# Nanobody variants against a bacterial DUF234 domain-containing protein

Target: MYKYKSAIEIENFDYVKQIVKRDFSLYSGRFLEKYFCEKLKLKKKYSQIGTYWERANQNEIDILAIDDLEKKIKIAEVKINPKKIDLEILKQKAKKIESKFKAYDIEYLGYSLENM

Starting nanobody (numbered sequentially along the chain): QVQLVESGGGLVQAGDSLRLSCAASGRTFDTEAAGWFRQALGKEREFVAVIRLNGGSTYYTDSVKGRFTISRDNAKNTVYLQMNSLKPEDTAVYYCARSEIGFLGLGLYPQAYDYWGQGTQVTVSS

Computed backbone of the complex, before any changes:
Amino acid sequence: MYKYKSAIEIENFDYVKQIVKRDFSLYSGRFLEKYFCEKLKLKKKYSQIGTYWERANQNEIDILAIDDLEKKIKIAEVKINPKKIDLEILKQKAKKIESKFKAYDIEYLGYSLENM
Amino acid sequence: QVQLVESGGGLVQAGDSLRLSCAASGRTFDTEAAGWFRQALGKEREFVAVIRLNGGSTYYTDSVKGRFTISRDNAKNTVYLQMNSLKPEDTAVYYCARSEIGFLGLGLYPQAYDYWGQGTQVTVSS
């Protein structure tokens, strides 16, 4: 990815997407999570962006973004294959967040290569 | 359940240092994060610092960065707040808290924490 940074600035996003797909082997999920986290940071509307887990890494959530102004929390799962995204499972993982942050509206969504 | 007891508060002068301790007992292995909050008279409780109990990642509110250090000793089930270069505006009741969930973005929010100490008074005179 980093060796194509200048090409990314010159090339269109379809070319970038193809490079990302070819370089995705064992590390693709971690890269995609970072990509979407940085994209959310660029919107400059979230007070906090991070990850969530429970004891023994149970109920891990890839992206959690908090908008304190609008009282909204965005909870996202990141998968290379969009068919592997299961928002009902994601909602179940986030039950402790729902109970603790009742004043916030929570949006559940999936990010994949198609959302780049 | 987890019980938390703060100690180490007191009256000091501006520029002094204090170290707060938060001893945990009970089912402490269920907790993933610990934090410090403070509440000055007539104000809302505010976030000071958070530490991930496994791995040791930390985050601080801006007004204490470089002056305060949160740390933990998992063998003693104790979390510390080293407070250096104290200012009168640091005067508050300091509370420790622990959560059964691990987080990096939620540590600023009191509602993310499951267990709270009784508080210890820190007073910084000018």

All structures and binding effects here come from computation, not from experiment.

## Variant 1

What is the verdict on F29Y with E32L, both in CDR1?

Prediction: Neutral. Leucine keeps glutamate's contacts with target E54 and R55 and adds W53, while tyrosine only grazes R55, which phenylalanine rests against. The gain and loss may offset each other. Neither mutation is kept.

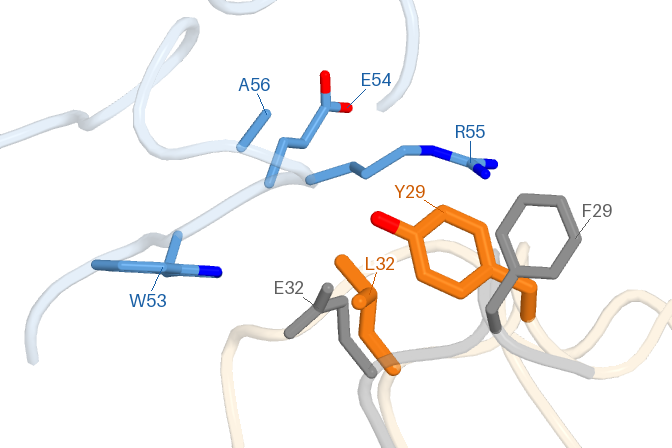
F29Y and E32L near target W53, E54 and R55, with old side chains gray, new ones orange and target residues blue. The close-ups each come from a single predicted structure, whose polar contacts are dashed; some don't hold up in repeat predictions, and the text doesn't count them.

## Variant 2

Would F103W, in CDR3, hurt the binder's grip?

Prediction: No, binding should hold steady. Phenylalanine just brushes target T51 and W53. The larger tryptophan covers the strand from Q48 to Y52, reaches L64 and I66, and hydrogen-bonds to the T51 backbone. Why this brings no benefit is unclear, and F103 stays.

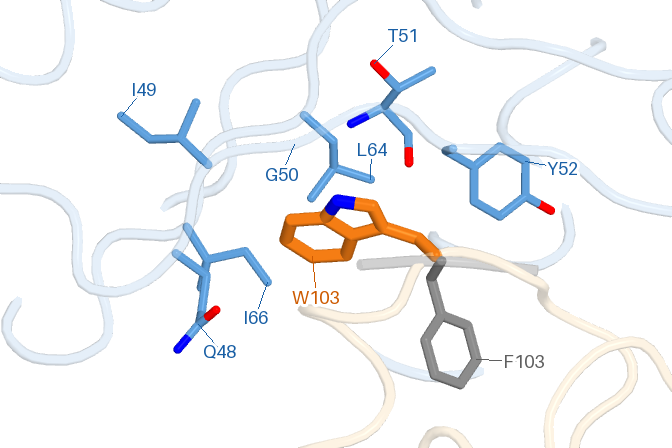
F103W with target Q48 to Y52, L64 and I66.

## Variant 3

Does Y113D, in CDR3, increase binding, decrease it or leave it unchanged?

Prediction: Greatly decreased, with no reliable placement of the binder. Y113 makes no consistent target contact, so its ring may instead support the loop's shape, which a small charged residue could not do. Tyrosine stays.

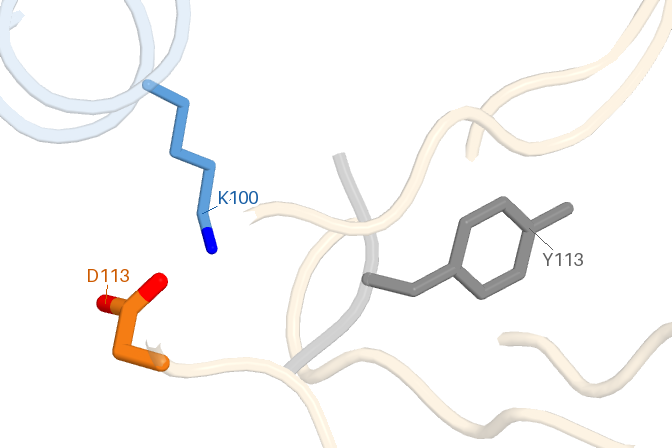
Y113D near target K100, with the variant overlaid on the earlier design's pose.

## Variant 4

What's the binding outcome of G102A, in CDR3?

Prediction: No meaningful shift. Both residues form a backbone-to-backbone hydrogen bond with target W53, and alanine also nestles against it. The methyl group apparently fits but adds little, so glycine remains.

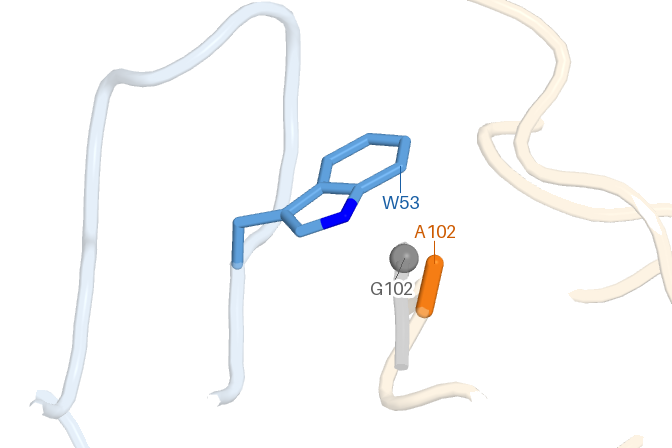
G102A beside target W53.

## Variant 5

What is the verdict on Y109F with D114E, both in CDR3?

Prediction: Detrimental, and the binding geometry becomes uncertain. Y109 hydrogen-bonds to target S47 and D68 and lies against Q48, I66 and F101, while D114 forms a salt bridge with target K100. Removing the hydroxyl or lengthening the acid could unsettle this arrangement, but their effects cannot be separated. Both are dropped.

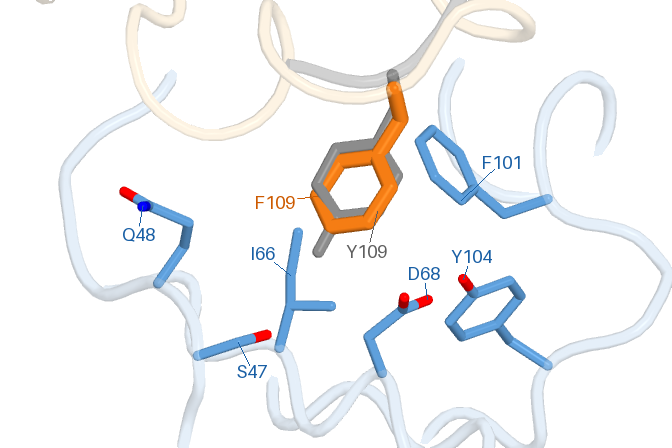
Y109F with target S47, Q48, I66, D68 and F101.

## Variant 6

Would I101M, in CDR3, weaken the hold on the target?

Prediction: No, it would improve it. Methionine keeps isoleucine's contacts with target Y52 and K100 and adds the helix residue K96, while binder F103 gains contact with target Q48. A longer, flexible side chain plausibly fits better between the aromatic ring and the lysines' hydrocarbon stems. This becomes the best design so far.

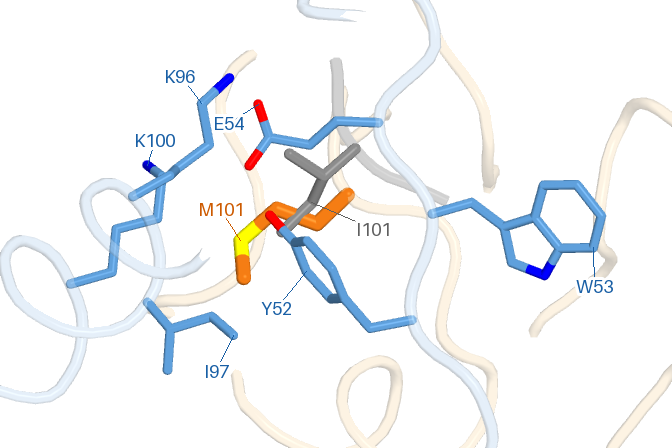
I101M with target Y52, K96, I97 and K100.

## Variant 7

How should F29D with E32V, both in CDR1, be classified for binding?

Prediction: Increased. In the best design so far, F29 only skims target R55, as does the new aspartate. Valine still leans on R55 but gives up glutamate's hydrogen bond to its backbone, and binder L106 loses target I66. These contacts do not explain the gain, and neither mutation can be credited alone. Both are carried forward.

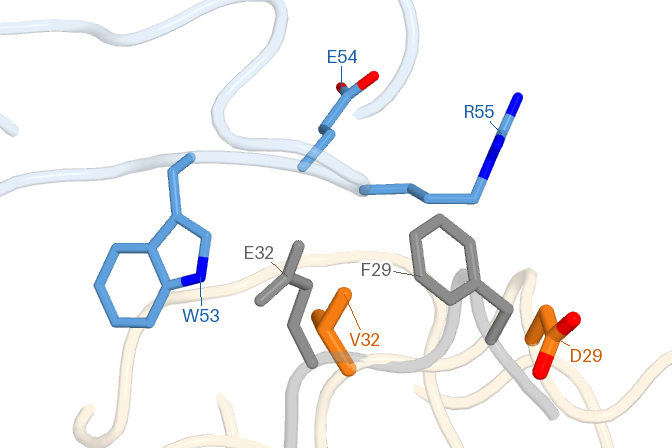
F29D and E32V near target W53, E54 and R55.

## Variant 8

What comes of combining R52N in CDR2 with L104M in CDR3?

Prediction: No meaningful shift in binding. Arginine lies against target W53, which the shorter asparagine hardly reaches. Methionine brushes target T51, where leucine has no lasting contact, and binder F103 also settles against T51. These small changes may balance, and neither mutation is kept.

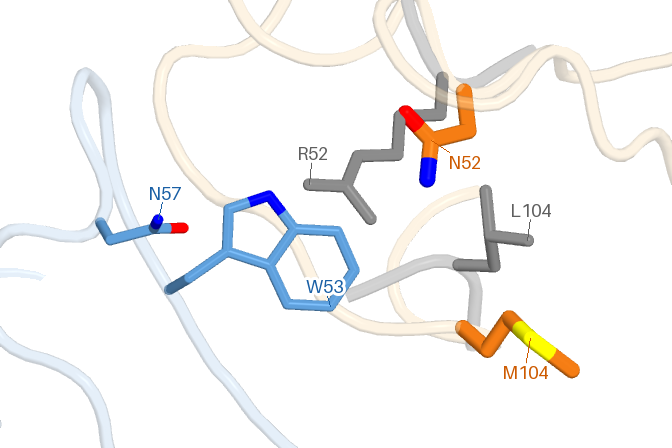
R52N and L104M with target W53 and N57.

## Variant 9

What is the verdict on L106G with A112V, both in CDR3?

Prediction: Detrimental. Glycine forfeits leucine's contacts with target Y52, L64 and F101, while valine meets F101 just as alanine does. Binder F103 gains target I66, and binder L104 gains a backbone hydrogen bond with T51. Lost hydrophobic packing may outweigh these gains, though valine could share the blame. Both are dropped.

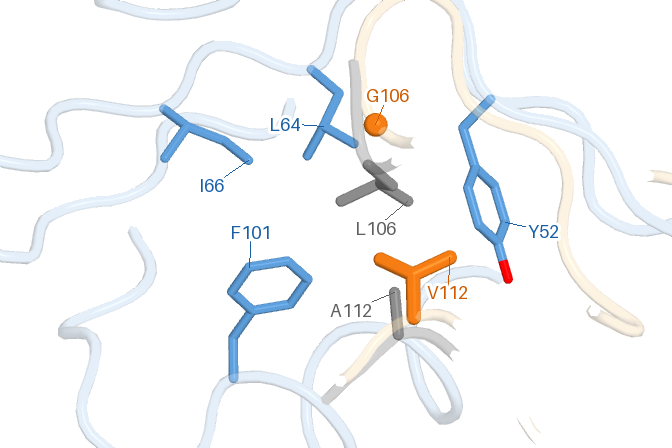
L106G and A112V with target Y52, L64, I66 and F101.

## Variant 10

Would Y109S with D114Q, both in CDR3, hurt the binder's grip?

Prediction: No, it would improve it. Neither new residue engages the target consistently, so tyrosine's packing, its hydrogen bond to D68 and aspartate's salt bridge with K100 all disappear.

The binder also shifts. Its V32 gains a backbone hydrogen bond to target W53, A33 settles against W53, and R52 hydrogen-bonds to target N57. Meanwhile, binder E100, M101 and L106 lose target K96, I97 and Y52, respectively. The benefit probably comes from this new seating, which suggests that the contacts of Y109 and D114 serve only the old one. The pair joins the best design so far.

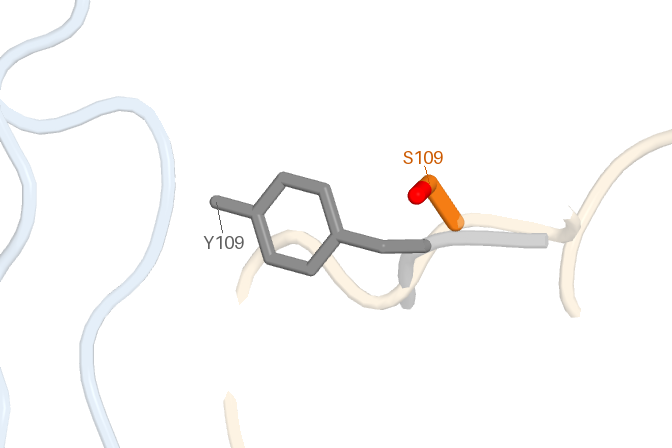
Y109S, with the old binder overlaid on the new pose and no target residue near enough to draw.

## Variant 11

Does D29S in CDR1 with G105A in CDR3 raise binding, lower it or leave it unchanged?

Prediction: Sharply lowered, with no dependable docking. D29 only grazes target R55, and G105 skims target I49 and G50. A methyl group might crowd that strand or strain the loop, but the lost charge could also matter. Neither mutation is kept.

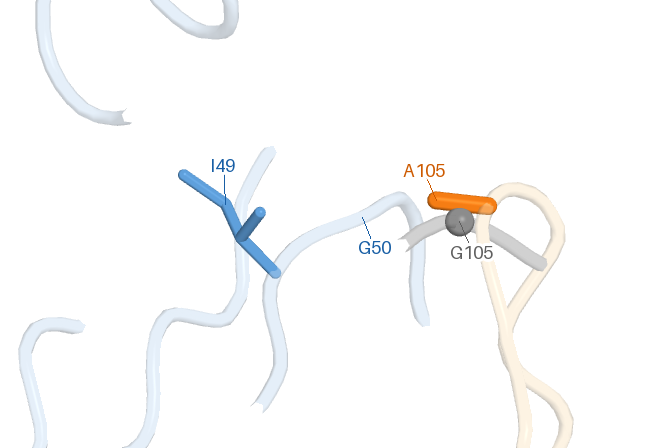
G105A beside target I49 and G50.

## Variant 12

What's the binding outcome of R52N alone, in CDR2?

Prediction: A large reduction. Arginine now rests on target W53, hydrogen-bonds to N57 and forms a salt bridge with E60. Asparagine touches and hydrogen-bonds to W53 but loses the other two, and binder N54 loses its backbone hydrogen bond to N57. Arginine's reach and charge seem more important in the shifted pose, which could explain why variant 8 tolerates the swap. R52 stays.

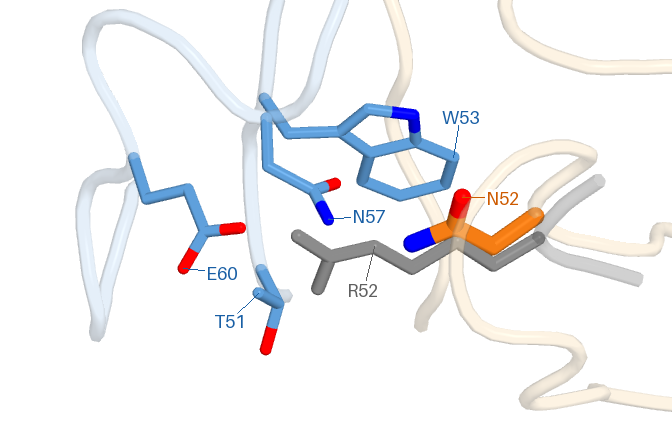
R52N with target T51, W53, N57 and E60.

## Variant 13

What is the verdict on G107P, in CDR3?

Prediction: Strongly detrimental, leaving the binder's position in doubt. Glycine makes only glancing contact with target S47 and Q48. Proline restricts the backbone and removes its amide hydrogen, so it may prevent a bend the loop needs. Glycine is retained.

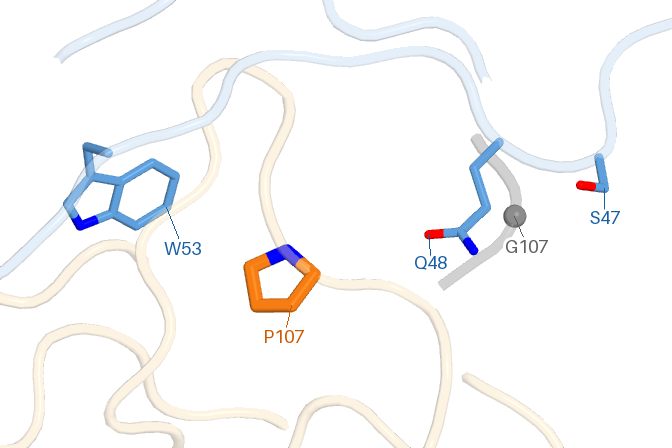
G107P near target S47, Q48 and W53, with the variant overlaid on the earlier design's pose.

## Variant 14

Would N54Q in CDR2 with G107L in CDR3 weaken binding?

Prediction: Yes, severely. Glutamine trades asparagine's packing and backbone hydrogen bond with target N57 for contact with A56, and leucine loses glycine's light touch on S47 and Q48. Binder A33 and L104 lose target W53, and L104 loses its backbone bond with T51. New links from binder E100, F103 and L106 to target K96, I66 and Q48, respectively, do not compensate. As in variant 13, losing glycine may distort CDR3, although N54Q could contribute. Both are dropped.

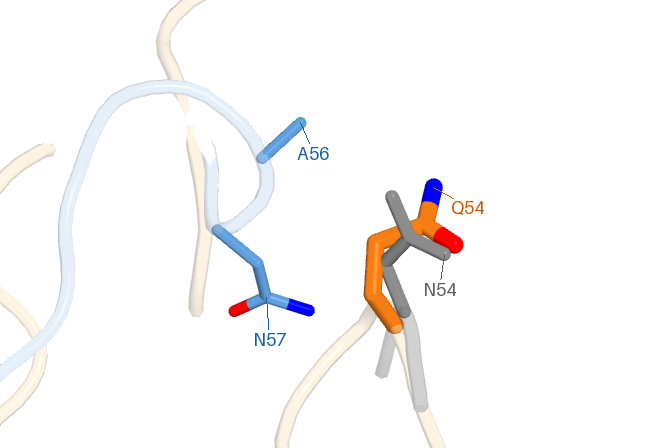
N54Q with target A56 and N57.

## Variant 15

How should the effect of D30S, in CDR1, on binding be classified?

Prediction: Essentially unchanged. Serine loses aspartate's salt bridge with target R55, but binder D29 forms one instead. The neighboring acid appears to cover the loss. D30 stays.

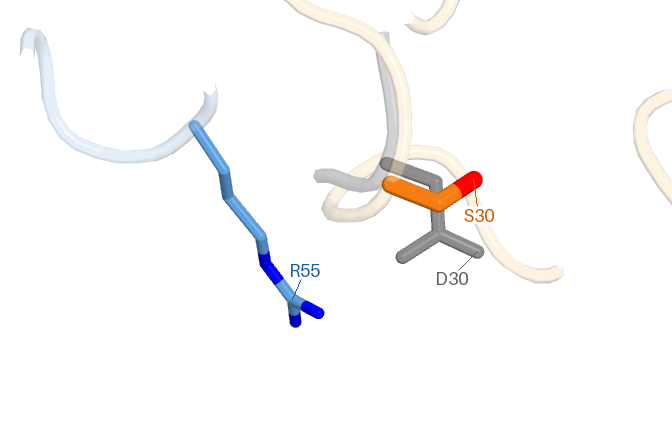
D30S near target R55.

## Variant 16

What's the binding outcome of N54T, in CDR2?

Prediction: No meaningful shift. Asparagine sits against target N57 with a backbone hydrogen bond. Threonine loses the packing but still hydrogen-bonds to N57, which may be enough. N54 stays.

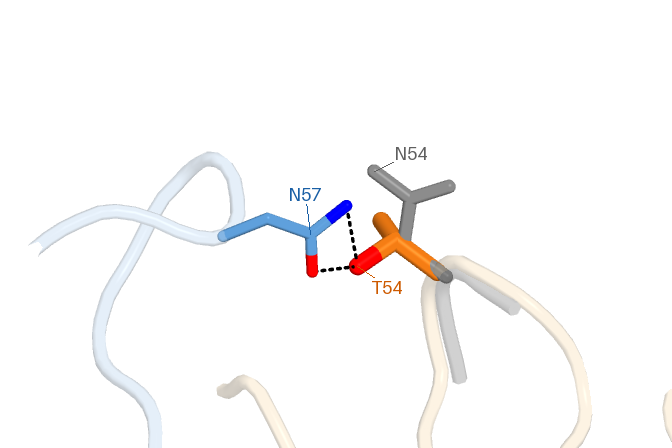
N54T beside target N57.

## The final design and what the target wants

The best design overall is variant 10, which carries F29D, E32V, I101M, Y109S and D114Q. It is predicted to bind far better than the starting nanobody, and its interface is modelled with confidence.

Final sequence: QVQLVESGGGLVQAGDSLRLSCAASGRTDDTVAAGWFRQALGKEREFVAVIRLNGGSTYYTDSVKGRFTISRDNAKNTVYLQMNSLKPEDTAVYYCARSEMGFLGLGLSPQAYQYWGQGTQVTVSS

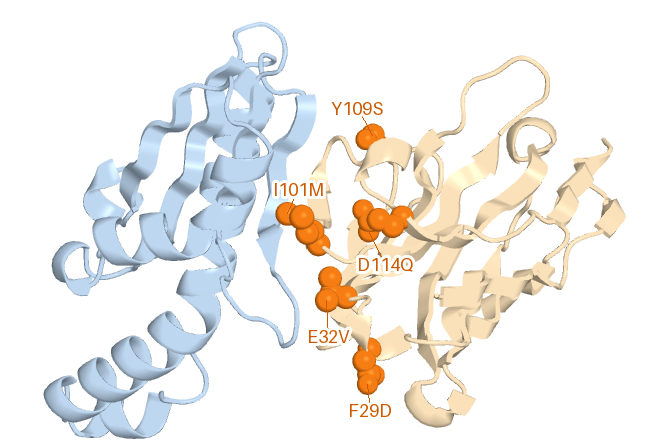
The final complex, with the target pale blue, the binder pale orange and side chains that differ from the start as orange spheres.

The predictions favor a CDR3 that pairs with the target's strand through its backbone: binder G102 with W53, L104 with T51, and L106 with I49. Hydrophobic side chains accompany these bonds, with binder M101 against target Y52 and K96, F103 against Q48 to G50 and L64, and L106 against K41. Binder V32, A33, R52 and L104 gather around target W53.

At the adjoining target loop, the predictions favor an acid at binder position 29 or 30 for R55, a small hydrogen-bonding residue at 54 for N57, and a long, positive arginine at 52 for N57 and E60.

They argue against shortening binder R52 in the final pose, replacing G107, or putting aspartate at 113. Changes to G105 and L106 also warrant caution, though each fares poorly only alongside another mutation. At binder positions 109 and 114, the predictions favor serine and glutamine together, even though that pair gives up direct contact with the target.